# A minibinder on the strands of a Vibrio chaperone

The starting design, a 67-residue minibinder, laid its first strand alongside a strand of its target, a molecular chaperone from Vibrio.

Target: MKMKLKLMTAMSALLVSVSTQAMSINDLMLVNSEALEGKAGIFTLSNSDDITYFLKTSVSKIEVRNNQIIKTPYTRDNLQQWDIALKPSKLVVEPRMIKELMVEEICGSRCGDDRDRVYQINIEPVAYERENEKQSKVNMMFGFAPYYVIPAKTSHVEYQLDYDGKNLRVNNTGNTIINLIIDQCQGKTTEELKALQEDKYKRCRITYSVIAGRDRQLLLPPELRKSNLEVIILNHDETVREERTVRSR

Starting design: NNSDIKGHIYVVIPLYKKDGKIEIVRVFLDIDKNPEQKVLKKPDKLSEEGKKKAEEALEKLREVLKQ

Folding the sequences together gives this model.
């Protein structure tokens, strides 16, 4: 019996609770497991403020070469190379309103499906002229730069794990993003779990996401620095699930 | 979230100058590394007013995110 919902939901709740009068977004990384079946990605933007926000968007394609993230902006000059389009590309969010930003695939068969496709979407408030007399008021606005992932049609999960008692090395040599779960919360009460979750340095459970082609050194929270790690590795839809014991060396 | 590709939230501050120009200050906070050293992108391009506003935004962002 396994609960599959708790990891992603908790991160969204933290972002919403940060501000009482601002723009917020529901996800900072969206992995759309059904994208190749024609489902659009959806980002939800909420305005909890008393003013209207005007948002502009942009897209960059993300590639990994030689363990480096390469970011290629979509521009009018490379329109024929665009894999995705945003609907709408500019948003107006009135006070207390919620709007959706849809991510639609536009490349059809031109885009391959043998590896994950990764994009970064930038959502930025636009400065516009207001009446001048109250310019000394707080004018701080939030921008957001979530990632969007279209998983490969078939997951080929391949990786190397090494652990030195403090850092977990994860080398993702497969074709798709993997999630690594380390959970040492066994035997703790509900009250103990609540206290541990409030301090990011004392967490007994953590999830890491490593995209294909990256070789990462992951610094573990102290509570997780055991001589042996029990690691669960998952692909995007959990159809691949592997368990590993990684010994400190 | 300890993702290899980290989505982020940043702050945008438009400064409306007396000459009609708008200076845009963008402040990024990376709390998983050294937040004091990684907040400001291109600080050399900011006016003194822009630098002051960036420091104010950094402080407010830390309060909002419970640094």
């Amino acid at each position: 019996m396994k609960m599959k919902l708790k990891l992603m939901t908790a991160m969204s709740a933290l972002l919403v609770s940060v501000s009482t009068q601002a723009m917020s977004i529901n996800d900072l990384m969206l992995v759309n497991s059904e994208a190749l079946e024609g489902k659009a990605g959806i980002f939800t933007l909420s305005n909890s403020d008393d003013i209207t926000y005007f948002l502009k968007t942009s897209v960059s394609k993300i590639e990994v070469r030689n363990n480096q993230i390469i970011k290629t902006p979509y521009t009018r000059d490379n329109l024929q190379q665009w894999d995705i389009a945003l609907k709408p590309s500019k948003l107006v969010v009135e006070p207390r309103m919620i709007k959706e930003l849809m991510v639609e695939e536009i490349c059809g068969s031109r885009c391959g499906d043998d590896r994950d496709r990764v994009y970064q979407i930038n959502i930025e408030p636009v400065a516009y002229e207001r009446e001048n007399e109250k310019q000394s008021k707080v004018n701080m606005m939030f921008g957001f730069a979530p990632y969007y992932v279209i998983p490969a049609k078939t997951s080929h999960v391949e990786y190397q794990l090494d652990y030195d008692g403090k850092n977990l090395r994860v080398n993702n040599t497969g074709n798709t993003i993997i999630n690594l779960i380390i959970d040492q919360c066994q035997g703790k009460t509900t009250e103990e779990l609540k206290a541990l979750q409030e301090d990011k340095y004392k967490r007994c459970r953590i999830t890491y996401s490593v995209i294909a082609g990256r070789d990462r050194q992951l610094l573990l929270p102290p509570e997780l620095r055991k001589s042996n790690l029990e690691v669960i590795i998952l692909n995007h839809d959990e159809t691949v699930r592997e368990e590993r014991t990684v010994r400190s060396r | 979230n300890n993702s290899d590709i980290k989505g982020h939230i940043y702050v945008v501050i438009p400064l409306y100058k007396k000459d009609g120009k708008i200076e845009i200050v963008r402040v990024f906070l990376d709390i998983d590394k050294n937040p004091e050293q990684k907040v400001l992108k291109k600080p050399d391009k900011l006016s003194e007013e822009g630098k002051k506003k960036a420091e104010e935004a950094l402080e407010k962002l830390r309060e909002v995110l419970k640094q």

The binder's His8, Tyr10 and Val12 formed backbone hydrogen bonds with the target's Ala145, Gly143 and Met141. In the preceding loop, Asp4 formed salt bridges with target Arg214 and Arg216. Residues numbered above 67 belong to the target, and the rest to the binder unless stated otherwise.

All structures and outcomes here were predicted, not measured, and may not reflect real binding. Each candidate was made from and compared with the template, the best design so far.

## The paired strand and the amino-terminal loop

Serine in place of Tyr16 probably left the binder holding the target about as tightly. The tyrosine's hydrogen bond to the Tyr128 backbone disappeared, as did the contact of Pro14 with Ala127. Perhaps in compensation, Lys17 formed a salt bridge with Glu129 and Ile22 met Ala127.

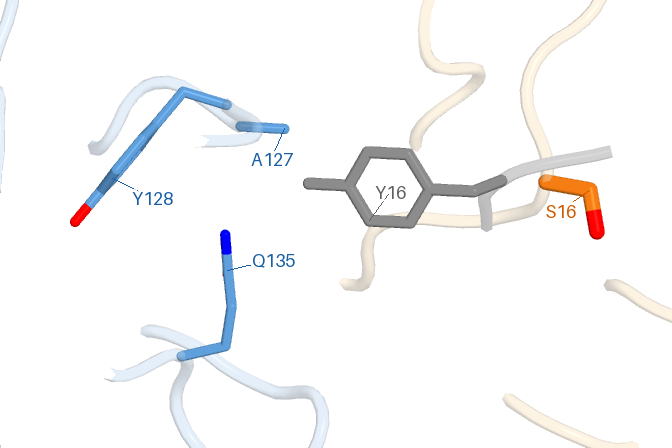
Serine (orange) in place of Tyr16 (gray), with target Ala127, Tyr128 and Gln135 in blue. These views use one predicted model apiece and draw its polar contacts as dashes; a bond that most other predictions lack is treated as absent in the text.

The next candidate had lysine in place of Ser3, arginine in place of Ile5, phenylalanine in place of Arg26 and alanine in place of Val64. Judged against the template, its predicted hold was looser. The binder shifted, position 5 lost its nonpolar contacts with target Met29, Tyr147 and Ile211, and the salt bridges from Arg26 to Glu124 and from Asp4 to Arg214 vanished. No single change could be blamed.

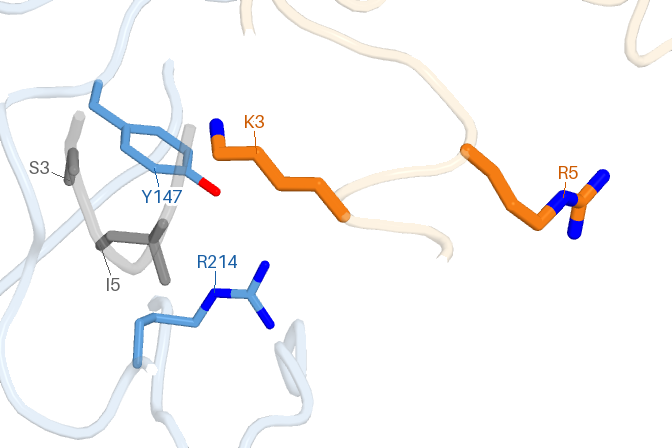
Arginine in place of Ile5 and lysine in place of Ser3, near target Tyr147 and Arg214, with the old binder laid onto the new pose.

With glutamine in place of Tyr10, interaction was expected to be disfavoured. The tyrosine had hydrogen-bonded to Asn122 and Glu124 while resting against Gly143 and Phe144. The candidate could not be placed reliably, suggesting that a flexible amide was a poor substitute for the broad ring.

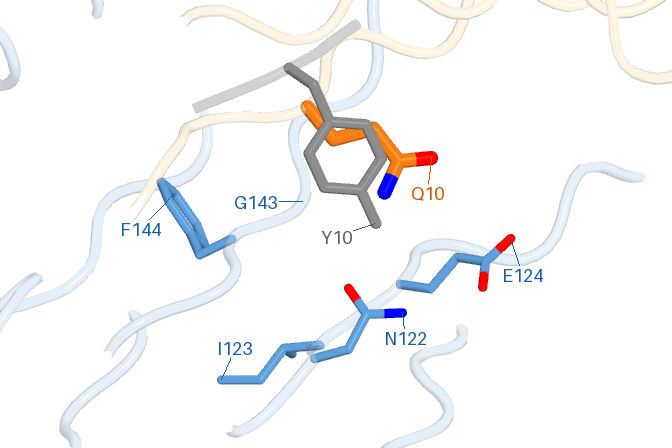
Glutamine in place of Tyr10, near target Asn122, Glu124 and Phe144.

Grafting on threonine in place of Asp4 and glutamate in place of Ile13 loosened the modelled grip, and no dependable pose emerged. Ile13 had only grazed Asn139, so removing the charge facing Arg214 and Arg216 was a plausible cause, though not an isolated one.

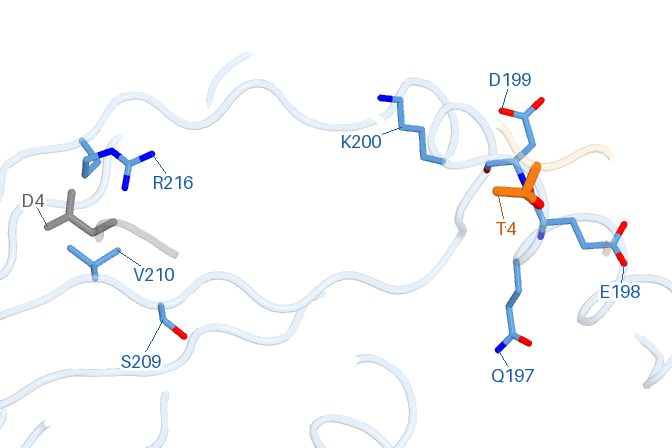
Threonine in place of Asp4, laid onto the earlier pose near target Ser209 and Arg216.

Valine in place of Ile5 left predicted binding about as tight. The shorter side chain still reached Ile211 but gave up target Met29 and Tyr147, apparently at little cost.

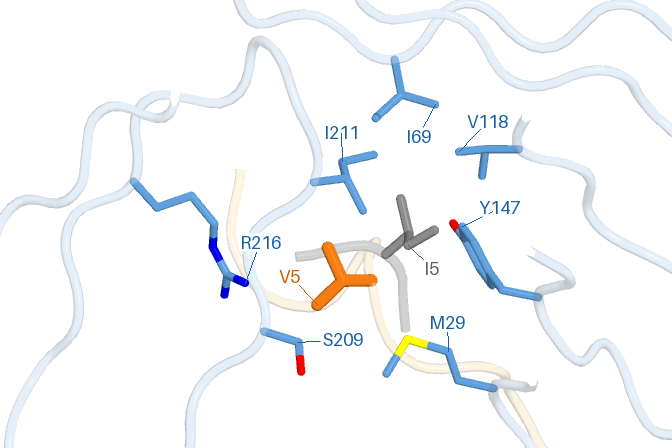
Valine in place of Ile5, near target Met29, Tyr147 and Ile211.

Another candidate combined serine in place of Asn2, asparagine in place of His8, and valine in place of both Ile31 and Leu65. Its computed hold was neither firmer nor looser. Ser2 gained backbone hydrogen bonds to Thr207 and Ser209, while Asn8 kept the backbone bond to Ala145 without the histidine's close packing. Positions 31 and 65 had no lasting target contact before or after.

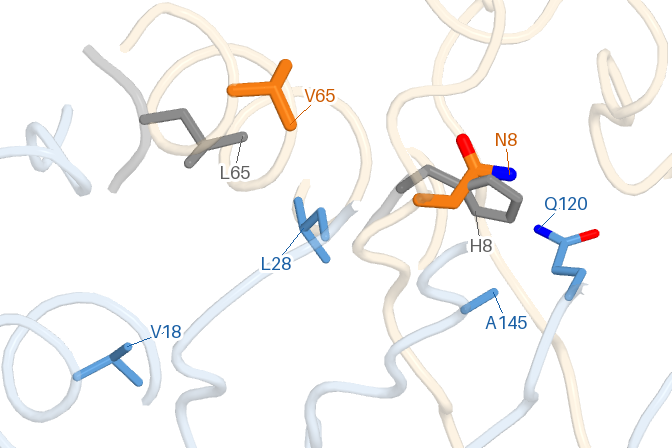
Asparagine in place of His8 and valine in place of Leu65, with target Val18, Leu28, Gln120 and Ala145.

With phenylalanine in place of Ile5, interaction was expected to be essentially unaffected. The ring kept the isoleucine's partners and added Val118, but Asp4 lost its contact with Ile211 and its salt bridge to Arg214, possibly cancelling the gain. The starting design remained the template.

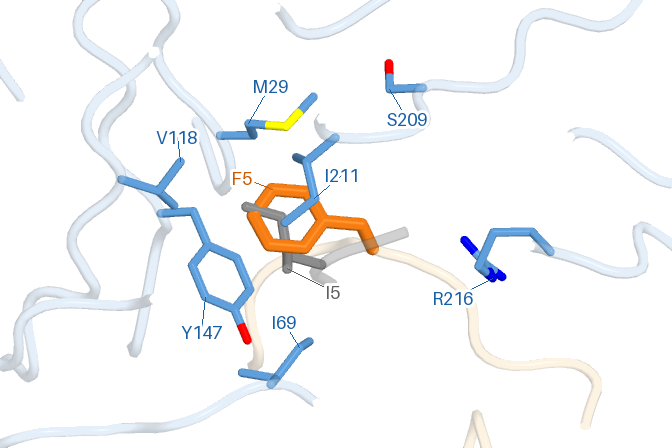
Phenylalanine in place of Ile5, near target Met29, Val118, Tyr147 and Ile211.

## The helices and the target loop around Asn139

Introducing glycine in place of Lys17 and leucine in place of Lys53 improved the predicted grip, and both were carried forward. Neither position, in the first strand and second helix respectively, touched the target steadily before or after. The benefit may have been indirect, since Pro14 now met Asn139 and Leu61 met Met140.

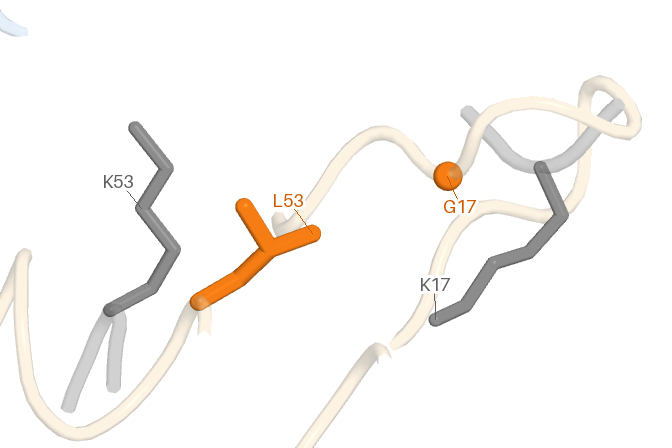
Leucine in place of Lys53 and glycine in place of Lys17, with the old binder laid onto the new pose.

Glutamate in place of Gln37 was predicted to make binding far tighter, and this candidate became the template. The position, in the first helix, made no lasting target contact in either form. Elsewhere, Tyr16 settled against Lys137, Leu53 reached Asn139 and Glu56 hydrogen-bonded to it, while Leu61 left Met140. Closer engagement of this loop may have helped, but the contacts did not reveal how the glutamate produced it.

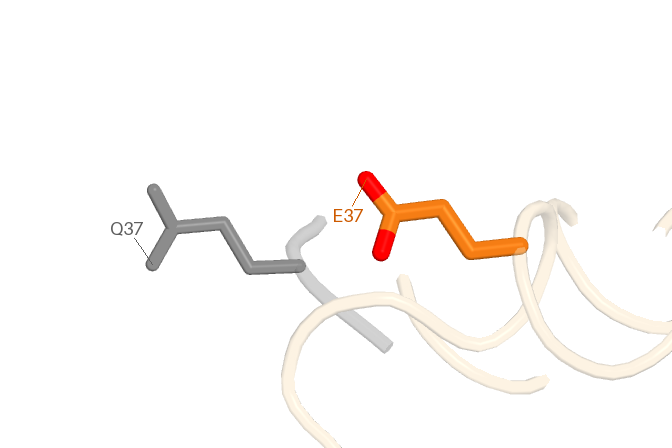
Glutamate in place of Gln37, with the old binder laid onto the new pose.

Next came valine in place of Asn2, tyrosine in place of Leu29, and lysine in place of both Leu53 and Glu56. Against the template, the modelled hold was far looser. Val2 preserved backbone pairing with Ser209, and Tyr29 found no steady partner. Position 53, formerly against Lys137 and Asn139, now only brushed the latter, and position 56 lost its hydrogen bond. Added positive charge near Lys137 may have been unwelcome.

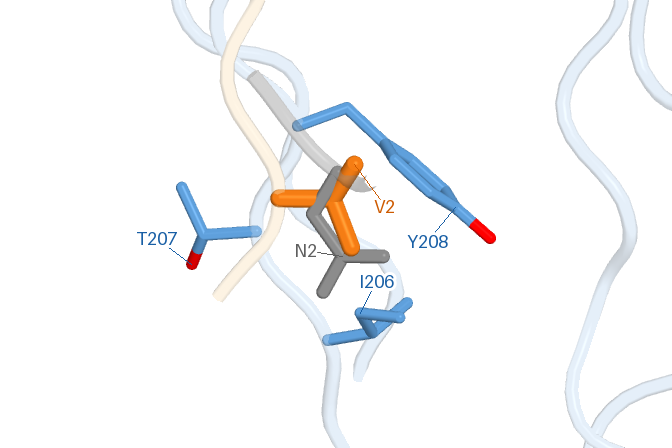
Valine in place of Asn2, near target Ile206, Thr207 and Tyr208.

With valine in place of both Pro14 and Leu61, interaction was expected to be strongly disfavoured. Val14, having the amide hydrogen that proline lacks, added a backbone bond to Asn139, and position 61 still just grazed Met140. However, Tyr10 and Val12 both lost contact with Glu124, which may have outweighed the new bond.

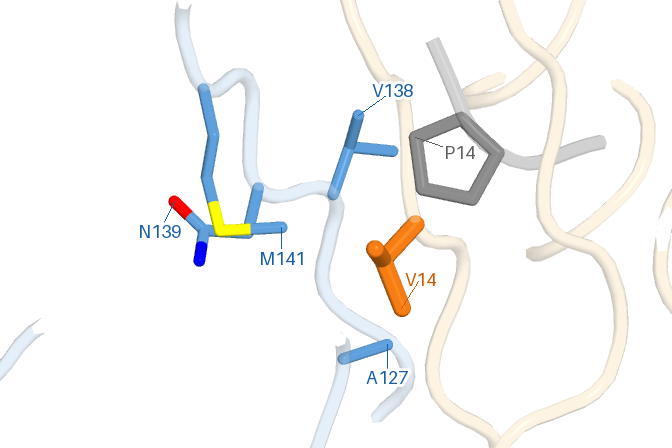
Valine in place of Pro14, near target Ala127, Asn139 and Met141.

Grafting on tyrosine in place of Ile13 and alanine in place of Lys60 greatly loosened the computed grip. The tyrosine lay against Val138 and Met140, but alanine lost the lysine's hydrogen bond to Asn139 and its contact with Met140. Leu53 and Glu56 also let go of Asn139, suggesting that the second helix had disengaged.

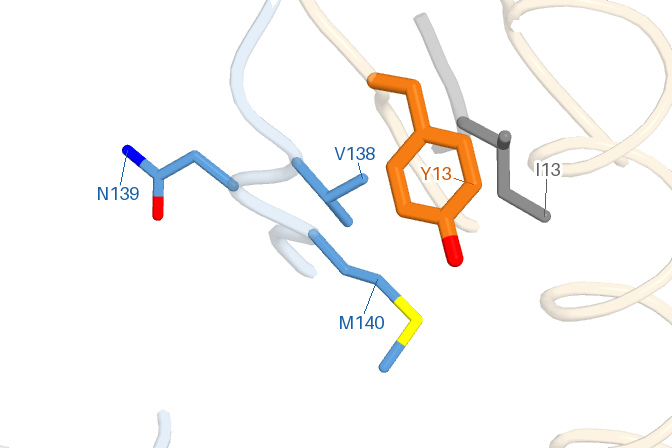
Tyrosine in place of Ile13, near target Val138, Asn139 and Met140.

Glutamate in place of Asp44 left predicted binding far weaker. Neither acid, in the first helix, had a steady target partner, yet Val12 lost its packing against Met141, Tyr16 against Lys137 and Leu53 against Asn139. Why an extra methylene group did so much remained unexplained.

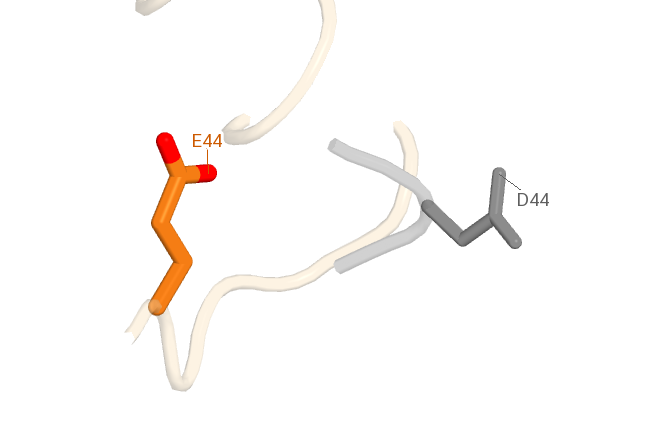
Glutamate in place of Asp44, with the old binder laid onto the new pose.

## The middle of the strand and its flanks

A further candidate carried threonine in place of Ile9, valine in place of Pro43, and proline in place of both Val11 and Glu48. Judged against the template, its predicted hold was firmer, and all four changes were kept. Thr9 retained Phe142 and Phe144 but lost target Leu28, while Pro11 retained Met140 but lost Phe142. The helical positions 43 and 48 remained without lasting target contact. His8 gained packing against Ala145 and Ile13 against Met140, but no individual change could be credited.

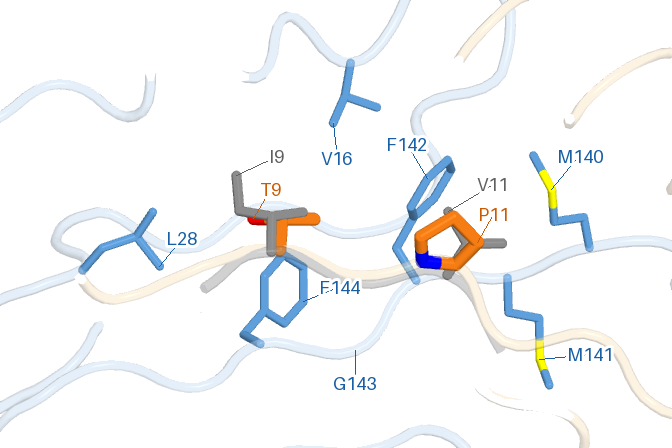
Threonine in place of Ile9 and proline in place of Val11, near target Leu28, Met140, Phe142 and Phe144.

With proline in place of Asp4 and aspartate in place of Glu56, interaction was expected to be strongly disfavoured, and the binder's placement became uncertain. Proline could offer neither a charge to Arg214 and Arg216 nor an amide hydrogen for backbone pairing. The shorter acid at position 56 may also have fallen short of Asn139.

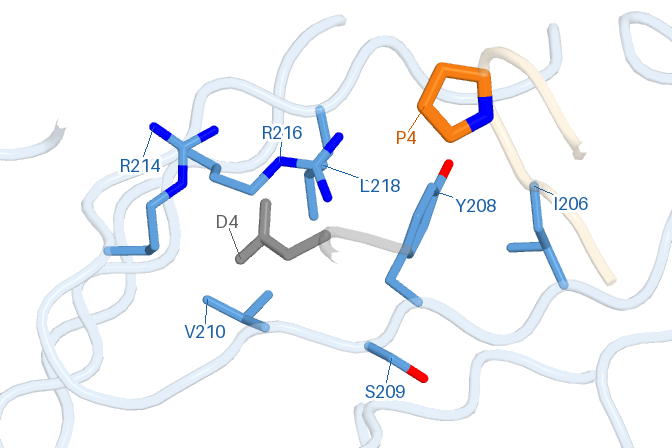
Proline in place of Asp4, laid onto the earlier pose near target Ser209, Arg214 and Arg216.

Introducing arginine in place of Tyr10, tryptophan in place of Tyr16, leucine in place of Ile22 and phenylalanine in place of Leu29 greatly loosened the modelled grip. Arg10 kept the backbone bond to Gly143, but lost the hydrogen bonds to Asn122 and Glu124 and approached the like-charged Lys71, a plausible penalty. Trp16 met Gln135 instead of Lys137, Leu22 met Tyr128 instead of Ala127, and position 29 still lacked a partner.

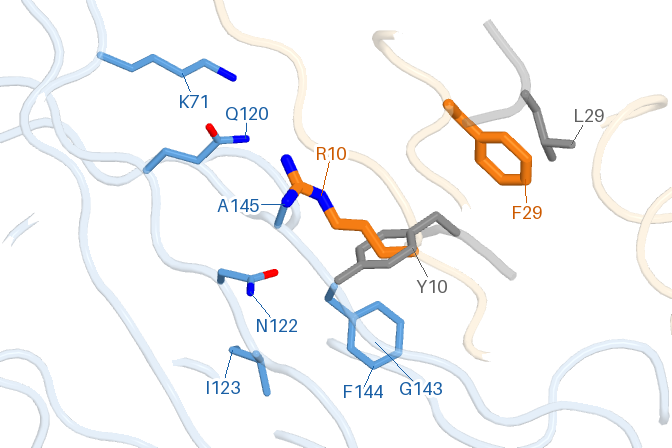
Arginine in place of Tyr10 and phenylalanine in place of Leu29, with target Lys71, Asn122 and Gly143.

## The interface as a whole

The best design, predicted to bind far better than the start, carried Thr9, Pro11, Gly17, Glu37, Val43, Pro48 and Leu53.

Its sequence: NNSDIKGHTYPVIPLYGKDGKIEIVRVFLDIDKNPEEKVLKKVDKLSPEGKKLAEEALEKLREVLKQ

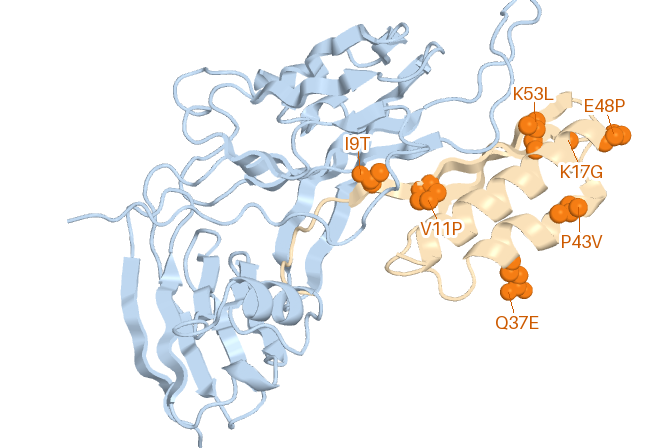
The final complex, with the target pale blue, the binder pale orange and the changed side chains as orange spheres.

The predictions favoured a paired strand with tyrosine at position 10, supplying both a ring and hydrogen bonds to Asn122 and Glu124. In the loop they favoured aspartate at position 4, facing the target's arginines, and accepted nonpolar side chains of several sizes at position 5. The better designs also brought the second helix against the Asn139 loop, through nonpolar Leu53 and the long hydrogen-bonding side chains of Glu56 and Lys60, although these positions, like position 4, were never changed alone.

Away from direct contact, glutamate was preferred at position 37 and aspartate at 44. Combinations placing positive charge at positions 5, 10 or 56 were best avoided, as were new contacts gained at the expense of those with Glu124 or of the helix's hold on Asn139.